# Mutating a minibinder against a Capitella teleta BAG domain-containing protein

## The target and its site

The target is a BAG domain-containing protein from Capitella teleta, and the sequence used here may be just one domain of it.

Target sequence: MDSFNDSGYFPGNEDLCVDLEGRLVELEEKASKVKHALQLVKGMITTIEREVEQDEGRSSSKEKWIASVERLAKVYFKRNQLQTARDQVLEEIQEVYTELDNITE

Starting design, a 94-residue minibinder: RRRRRRRRRRRRREEEEEEEEEEEEAASEASLRFFLRQVAGFLDFLRVILKLYDKYNRKNSSSSSSSDPGIAPALAPIIYKGFAAFLAAIAAAA

Modelled complex:
Amino acid sequence: MDSFNDSGYFPGNEDLCVDLEGRLVELEEKASKVKHALQLVKGMITTIEREVEQDEGRSSSKEKWIASVERLAKVYFKRNQLQTARDQVLEEIQEVYTELDNITE
Amino acid sequence: RRRRRRRRRRRRREEEEEEEEEEEEAASEASLRFFLRQVAGFLDFLRVILKLYDKYNRKNSSSSSSSDPGIAPALAPIIYKGFAAFLAAIAAAA
Repeated sequence: MDSFNDSGYFPGNEDLCVDLEGRLVELEEKASKVKHALQLVKGMITTIEREVEQDEGRSSSKEKWIASVERLAKVYFKRNQLQTARDQVLEEIQEVYTELDNITE
Repeated sequence: RRRRRRRRRRRRREEEEEEEEEEEEAASEASLRFFLRQVAGFLDFLRVILKLYDKYNRKNSSSSSSSDPGIAPALAPIIYKGFAAFLAAIAAAA
């Protein structure tokens, strides 16, 4: 309840802290989603690599091997996108903590 | 009294300069981290492709002939697409 107007803090700082804490919740939620997506993609990479290695020397066609490598390439690029997104979310989280420390200092 | 005013103005200006330097360093670090992430991702991709290629050639080289170009011509487009994606990611951040 935002009805307290005579707190020990400046009213602007209280509102800013609430906004920053809300932003932090959003960023943590985004980080969790990216983490789960990254786990799935890493599992896909492991599975495709194992399939390619197990198909070596069998009657598998050259075309099947190439298609599997192409699929692996796409999954690697997805992993890179997710790792980049994770890095950016973590940087934003750190910025919010820094702002909170400056206000509460 | 005049010295106190000059010290406060100089100190305030120095604080502003320090803040600008910190922001520039943070931005430079973020850009470097982004670039290194892209480089690491591409190198990791390339390492895996070359490893699989080497394994494929070991398993299939015993019957190779000069008329069979092998798997290498098909890998070049895959590697070039990977390199192009790497460059596009860096260019988009610029």

The site is mostly helical. Its middle offers the nonpolar and aromatic side chains of target Trp65, Ile66, Val69, Ala73, Tyr76 and Phe77. The acidic Glu53 and Glu56 lie toward one end, and a polar, charged stretch from Arg79 to Glu91 lies toward the other.

The binder has two helices joined by a loop. Each mutant is made from the best design so far, the incumbent, and compared with it. Every structure and binding effect described here is computed rather than measured.

## Mutant 1: Y56M

With Y56M, predicted binding is weakened relative to the incumbent. Binder Tyr56, late in the first helix, rests against target Trp65. Methionine keeps that contact, so simply reaching the tryptophan seems insufficient. A flat, rigid ring may suit this surface better than a flexible chain. Tyrosine stays.

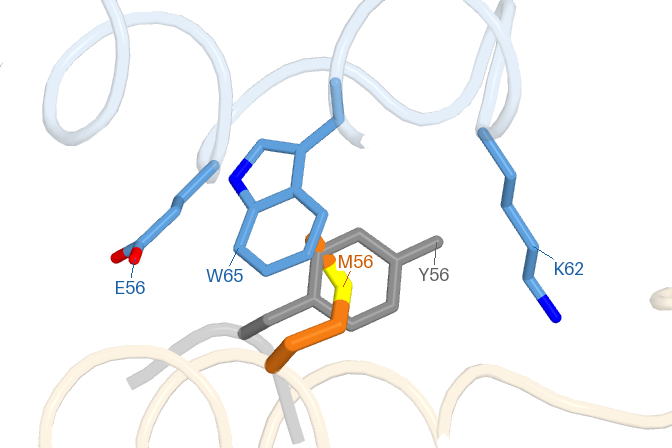
Y56M is shown with the old side chain in gray, the new one in orange, and target Glu56, Lys62 and Trp65 in blue. Throughout, dashed lines are the polar contacts of just the one model drawn; a bond that most other predictions lack is treated as absent in the text.

## Mutant 2: Q38L and K59L

For Q38L with K59L, modelled binding to the target is far lower. In the incumbent's first helix, Gln38 hydrogen-bonds to target Asn80 and Thr84, while Lys59 lies against target Glu56. Leucine's side chain can neither form hydrogen bonds nor complement an acid, which may explain the loss. However, the mutant cannot be placed reliably on the target, and neither mutation can be blamed alone. Both are discarded.

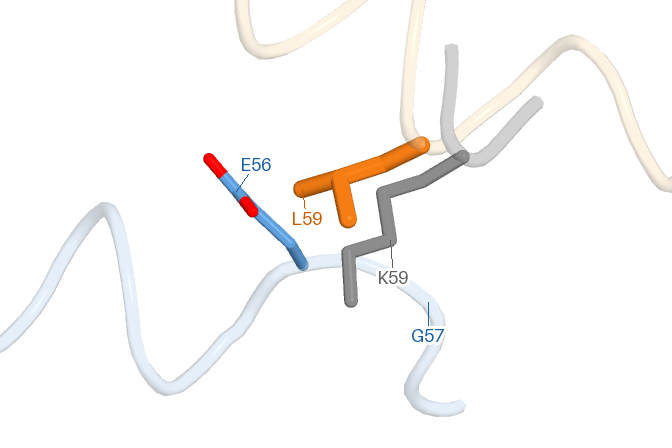
K59L appears beside target Glu56 and Gly57, with the mutant laid onto the earlier design's pose.

## Mutant 3: G82F

The G82F mutant is predicted to be better able to bind the target. Binder Gly82, in the second helix, has no side chain and makes no lasting contact. Phenylalanine reaches target Ala73, Lys74 and Phe77. Nearby, binder Lys81 gains a salt bridge to target Glu70, and binder Phe86 settles against target Phe77 and Asn80.

The ring plausibly fills an empty space, and replacing glycine may also steady the helix. This mutant becomes the incumbent.

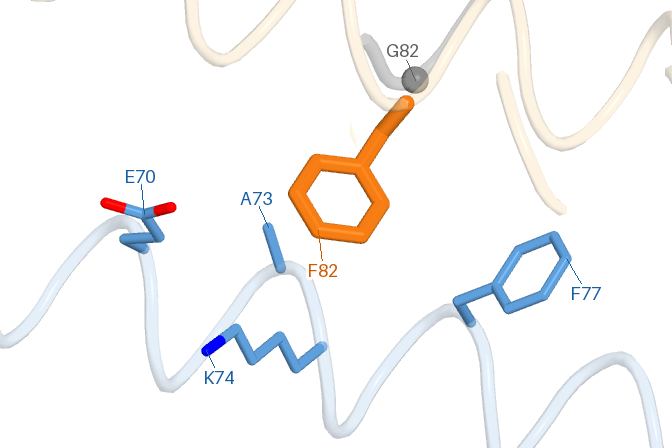
G82F is drawn with target Glu70, Ala73, Lys74 and Phe77.

## Mutant 4: K55R and F82Q

Together, K55R and F82Q make computed binding stronger. In the binder's first helix, Lys55 forms a salt bridge with target Glu53. Arginine instead lies along target Glu53 and Glu56 and pairs its charge with the latter. Target Glu56 also gains a contact with binder Tyr56 and a hydrogen bond from its backbone to binder Asn60.

At binder position 82, glutamine gives up the ring's contacts with target Lys74 and Phe77, but still touches Ala73 and hydrogen-bonds to its backbone. Binder Lys81 loses its salt bridge. The gain could come from a closer fit around target Glu56, the bond to target Ala73, or both. The two mutations are carried forward in the new incumbent.

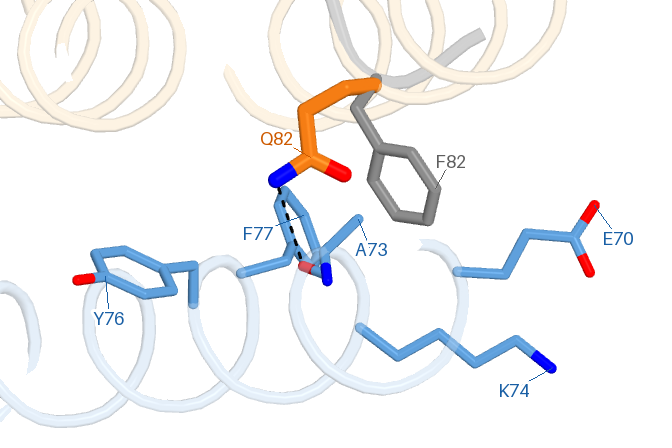
F82Q is drawn with target Glu70, Ala73, Lys74, Tyr76 and Phe77.

## Mutant 5: Y56W and G70E

With Y56W and G70E, predicted binding is essentially unchanged relative to the incumbent. Tryptophan keeps tyrosine's contacts with target Glu56 and Trp65 and extends to Gly57, Arg58 and Lys62. Binder Asn60 loses its hydrogen bond, which may offset the wider coverage. In the binder's loop, position 70 only grazes target Lys62, whether as glycine or glutamate. Neither mutation is kept.

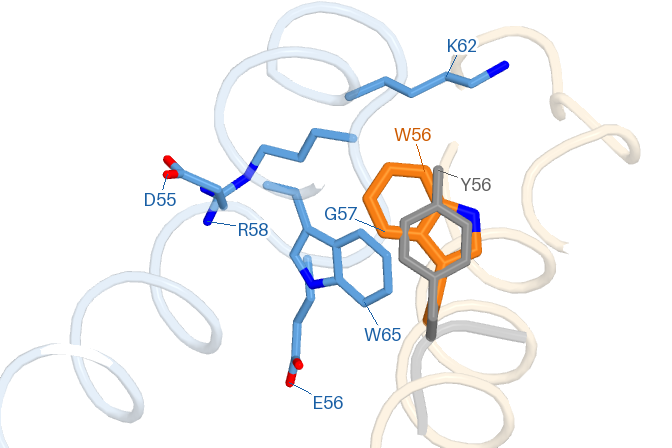
Y56W is shown among target Glu56, Gly57, Arg58, Lys62 and Trp65.

## Mutant 6: Y56Q

For Y56Q, expected binding is far lower. Where binder Tyr56 lies against target Glu56 and Trp65, glutamine finds no stable partner. Binder Asn60 also loses its hydrogen bond, and binder Ile71 loses contact with target Lys62 and Ile66. A new contact between binder Asp44 and target Tyr76 does not compensate.

The series suggests that an aromatic ring supports this end of the interface, with nonpolar methionine a partial substitute and polar glutamine a poor one. The incumbent stands.

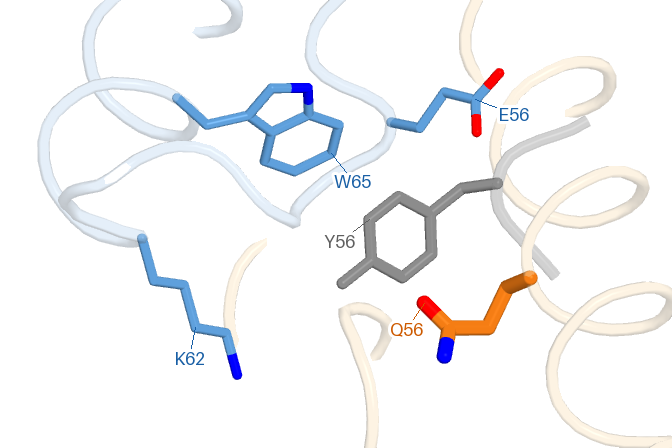
Y56Q appears with target Glu56, Lys62 and Trp65.

## Mutant 7: Y56W and K59R

The mutant carrying Y56W and K59R is predicted to be about as able to bind as the incumbent. Tryptophan adds target Lys62 to tyrosine's partners. Binder Lys59 forms a salt bridge with target Glu56, and arginine bridges to both Glu53 and Glu56. Both mutations preserve the original chemistry, aromatic or positive, which may be what matters here. Neither is adopted.

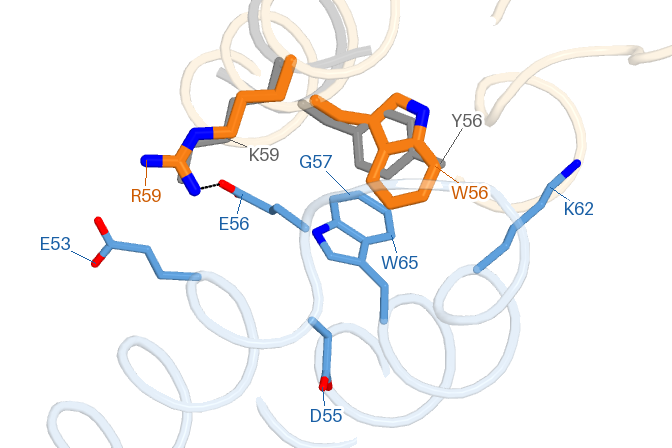
Y56W and K59R are shown near target Glu53, Glu56, Lys62 and Trp65.

## Mutant 8: G41E and A85S

G41E and A85S together make modelled binding weaker. Binder Gly41, in the first helix, scarcely reaches target Asn80, whereas glutamate presses against it and forms a salt bridge with target Arg79. In the binder's second helix, Ser85 touches target Phe77, as alanine does.

Elsewhere, binder Gln38 loses its hydrogen bond to target Thr84, and binder Phe86 leaves target Phe77, although binder Arg37 is no longer near the like charge of target Arg86. Glutamate may crowd the interface, or serine may be too polar for its aromatic neighbour. The pair cannot separate these explanations, and both mutations are dropped.

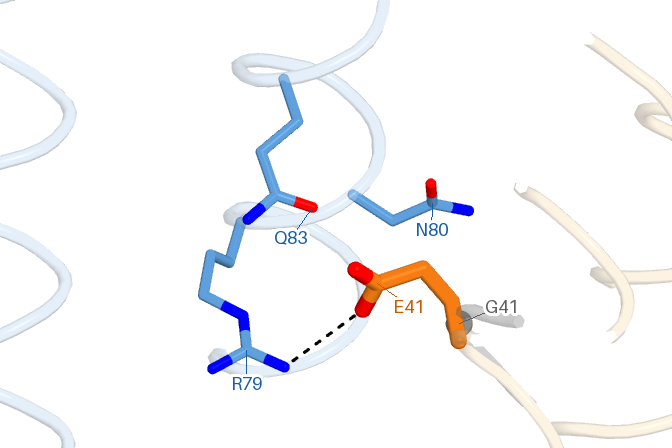
G41E is drawn with target Arg79, Asn80 and Gln83.

## Mutant 9: G70E

With G70E alone, computed binding is about unchanged relative to the incumbent. Binder Gly70 only brushes target Lys62, and this time glutamate forms a salt bridge with it. A charge pair on a loop may do little more than repay the cost of shedding water and restricting motion. Glycine stays.

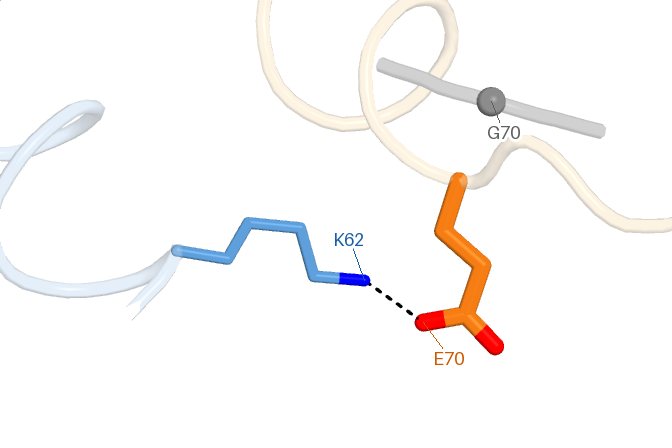
G70E appears beside target Lys62.

## Mutant 10: E25A

For E25A, predicted binding holds roughly steady. Neither glutamate nor alanine at this position in the binder's first helix makes a persistent target contact, so the charge appears dispensable for recognition. The incumbent is retained.

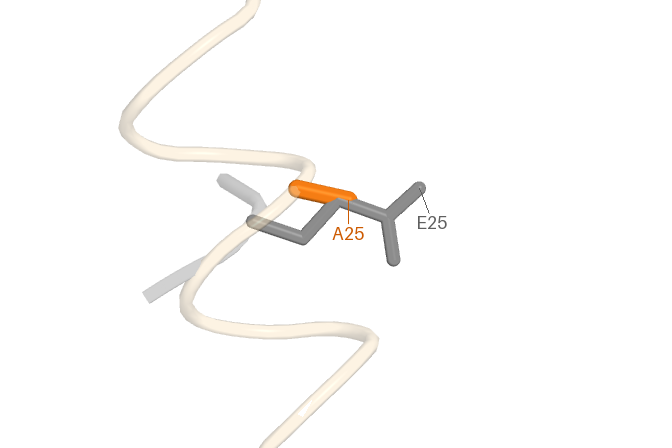
E25A is shown with no target residue close enough to draw.

## Mutant 11: R4L

R4L is expected to leave the binder about as able to bind the target. Position 4, near the start of the first helix, has no regular target partner with either side chain. Binder Arg37 loses its hydrogen bond to target Gln83, a distant change that the local contacts do not explain. The mutation is not kept.

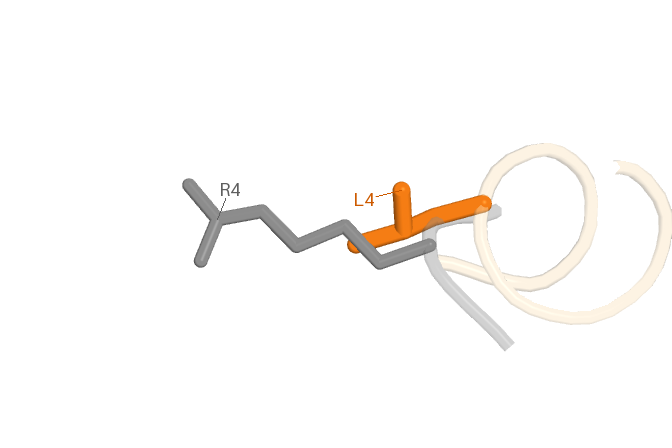
R4L is shown with the old binder laid onto the new pose and no target residue near enough to draw.

## Mutant 12: R4L and L52I

Combining R4L with L52I makes little difference to predicted binding. Binder position 4 again has no partner. Binder Leu52, in the first helix, touches target Val52, and isoleucine reaches target Trp65 as well.

Binder Lys59 gains a hydrogen bond to the backbone of target Glu53 but stops resting against Glu56. Binder Asn60 loses its hydrogen bond, and binder Ile71 leaves target Ile66. These shifts may roughly cancel, and the incumbent remains.

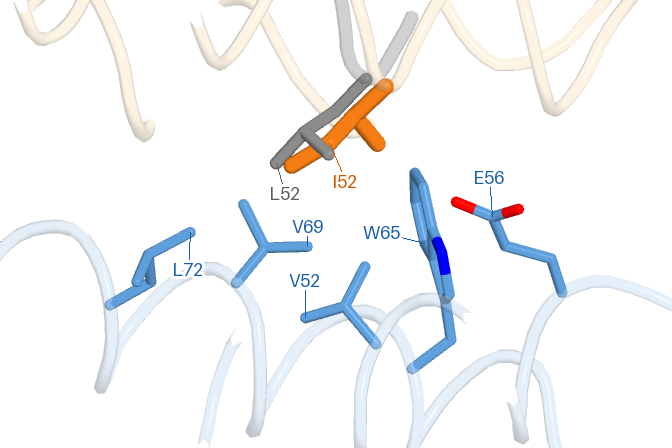
L52I is drawn with target Val52, Glu56, Trp65, Val69 and Leu72.

## Mutant 13: R1S and R4L

With R1S and R4L, modelled binding is practically unchanged relative to the incumbent. Both mutations remove positive charge from the binder's amino-terminal end, where neither the old nor the new side chains engage the target consistently. Neither is carried forward.

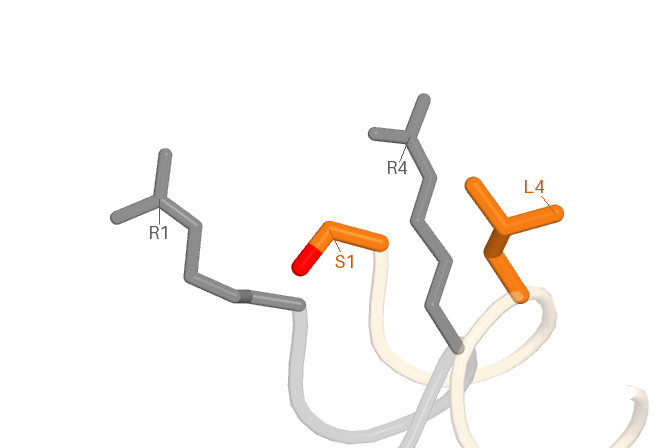
R1S and R4L are shown with the old binder laid onto the new pose and no target residue within drawing range.

## Mutant 14: Y56W and F86V

For Y56W with F86V, computed binding stays about level. Tryptophan again adds target Gly57, Arg58 and Lys62. In the binder's second helix, Phe86 touches target Phe77 and Asn80, while the smaller valine keeps only Phe77.

Binder Arg37 shifts away from target Gln83 and Arg86, lying against Asp87 and forming a salt bridge with Glu91. Binder Gln38 gains a hydrogen bond to target Gln81. This polar region seems to allow alternative pairings of similar value. The incumbent stays.

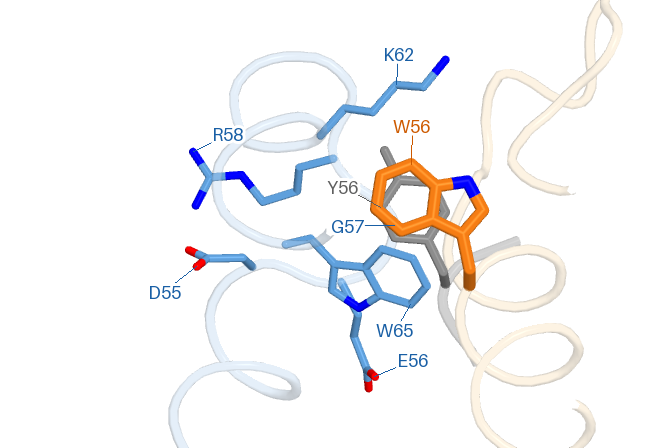
Y56W appears among target Asp55, Glu56, Gly57, Arg58, Lys62 and Trp65.

## Mutant 15: Y56W

On its own, Y56W is predicted to leave the binder just about as able to bind. The larger ring adds target Gly57 and Lys62 to Glu56 and Trp65, but binder Arg55 loses contact with target Glu53, and binder Asn60 loses its hydrogen bond. Tryptophan thus appears to be an adequate aromatic substitute with no net advantage. Tyrosine is retained.

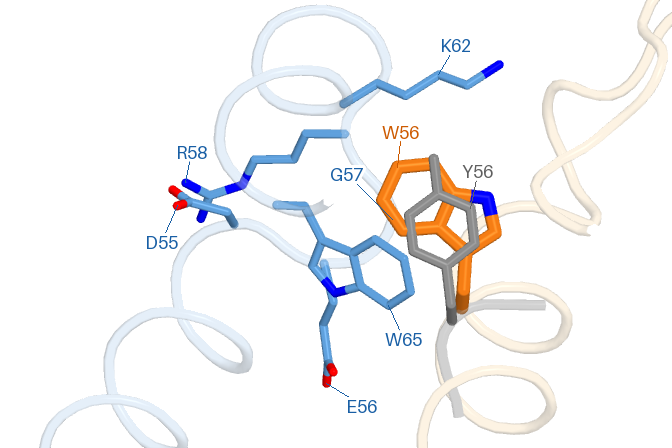
Y56W is drawn with target Glu56, Gly57, Lys62 and Trp65.

## Mutant 16: E24A and F86V

E24A and F86V together make expected binding no different to speak of. Binder position 24, in the first helix, has no stable target contact before or after. Binder Val86 again keeps target Phe77 and gives up Asn80. Binder Arg37 and Gln38 rearrange as in mutant 14, which suggests that the shift follows the shared F86V. Neither mutation is adopted.

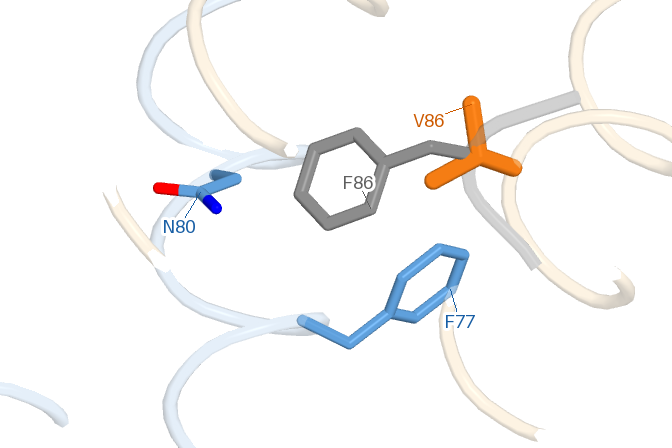
F86V appears beside target Phe77 and Asn80.

## The final design

The best design overall is mutant 4, which differs from the start by K55R and G82Q, the latter reached by way of phenylalanine. Its predicted binding is far better than that of the starting design, and its interface is modelled with confidence.

Final sequence: RRRRRRRRRRRRREEEEEEEEEEEEAASEASLRFFLRQVAGFLDFLRVILKLYDRYNRKNSSSSSSSDPGIAPALAPIIYKQFAAFLAAIAAAA

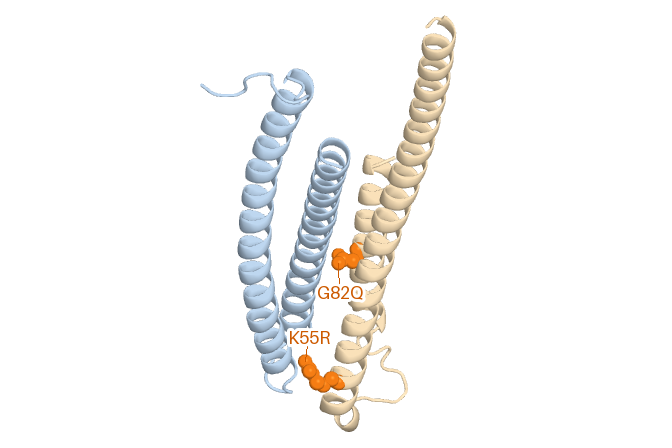
The whole final complex shows the target in pale blue and the binder in pale orange, with the K55R and G82Q side chains as orange spheres.

## What this target wants from a binder

The predictions favor a nonpolar middle with polar partners at either end. Binder Phe45, Val48, Leu52, Ile71, Leu75 and Ile78 cover the target's nonpolar surface, including Val52, Trp65, Ile66, Val69 and Tyr76, though of these binder positions only 52 is varied. The clearest preference is for an aromatic ring at binder position 56, against target Trp65. Tyrosine or tryptophan serves, while methionine and especially glutamine lower predicted binding.

Near target Glu53 and Glu56, the favored design has positive side chains at binder positions 55 and 59. Binder position 82 benefits from a side chain that reaches target Ala73: phenylalanine improves on glycine, and glutamine does better still when accompanied by binder Arg55. At the other end, binder Gln38 supplies hydrogen bonds, while binder Arg33, Arg37 and Asp44 pair with target Glu91, Asp87 and Arg79, respectively.

The predictions argue against combining leucines at binder positions 38 and 59, and against pairing G41E with A85S. They offer little reward for changing the residues tested outside the interface, or for adding a contact at the expense of a neighbouring one.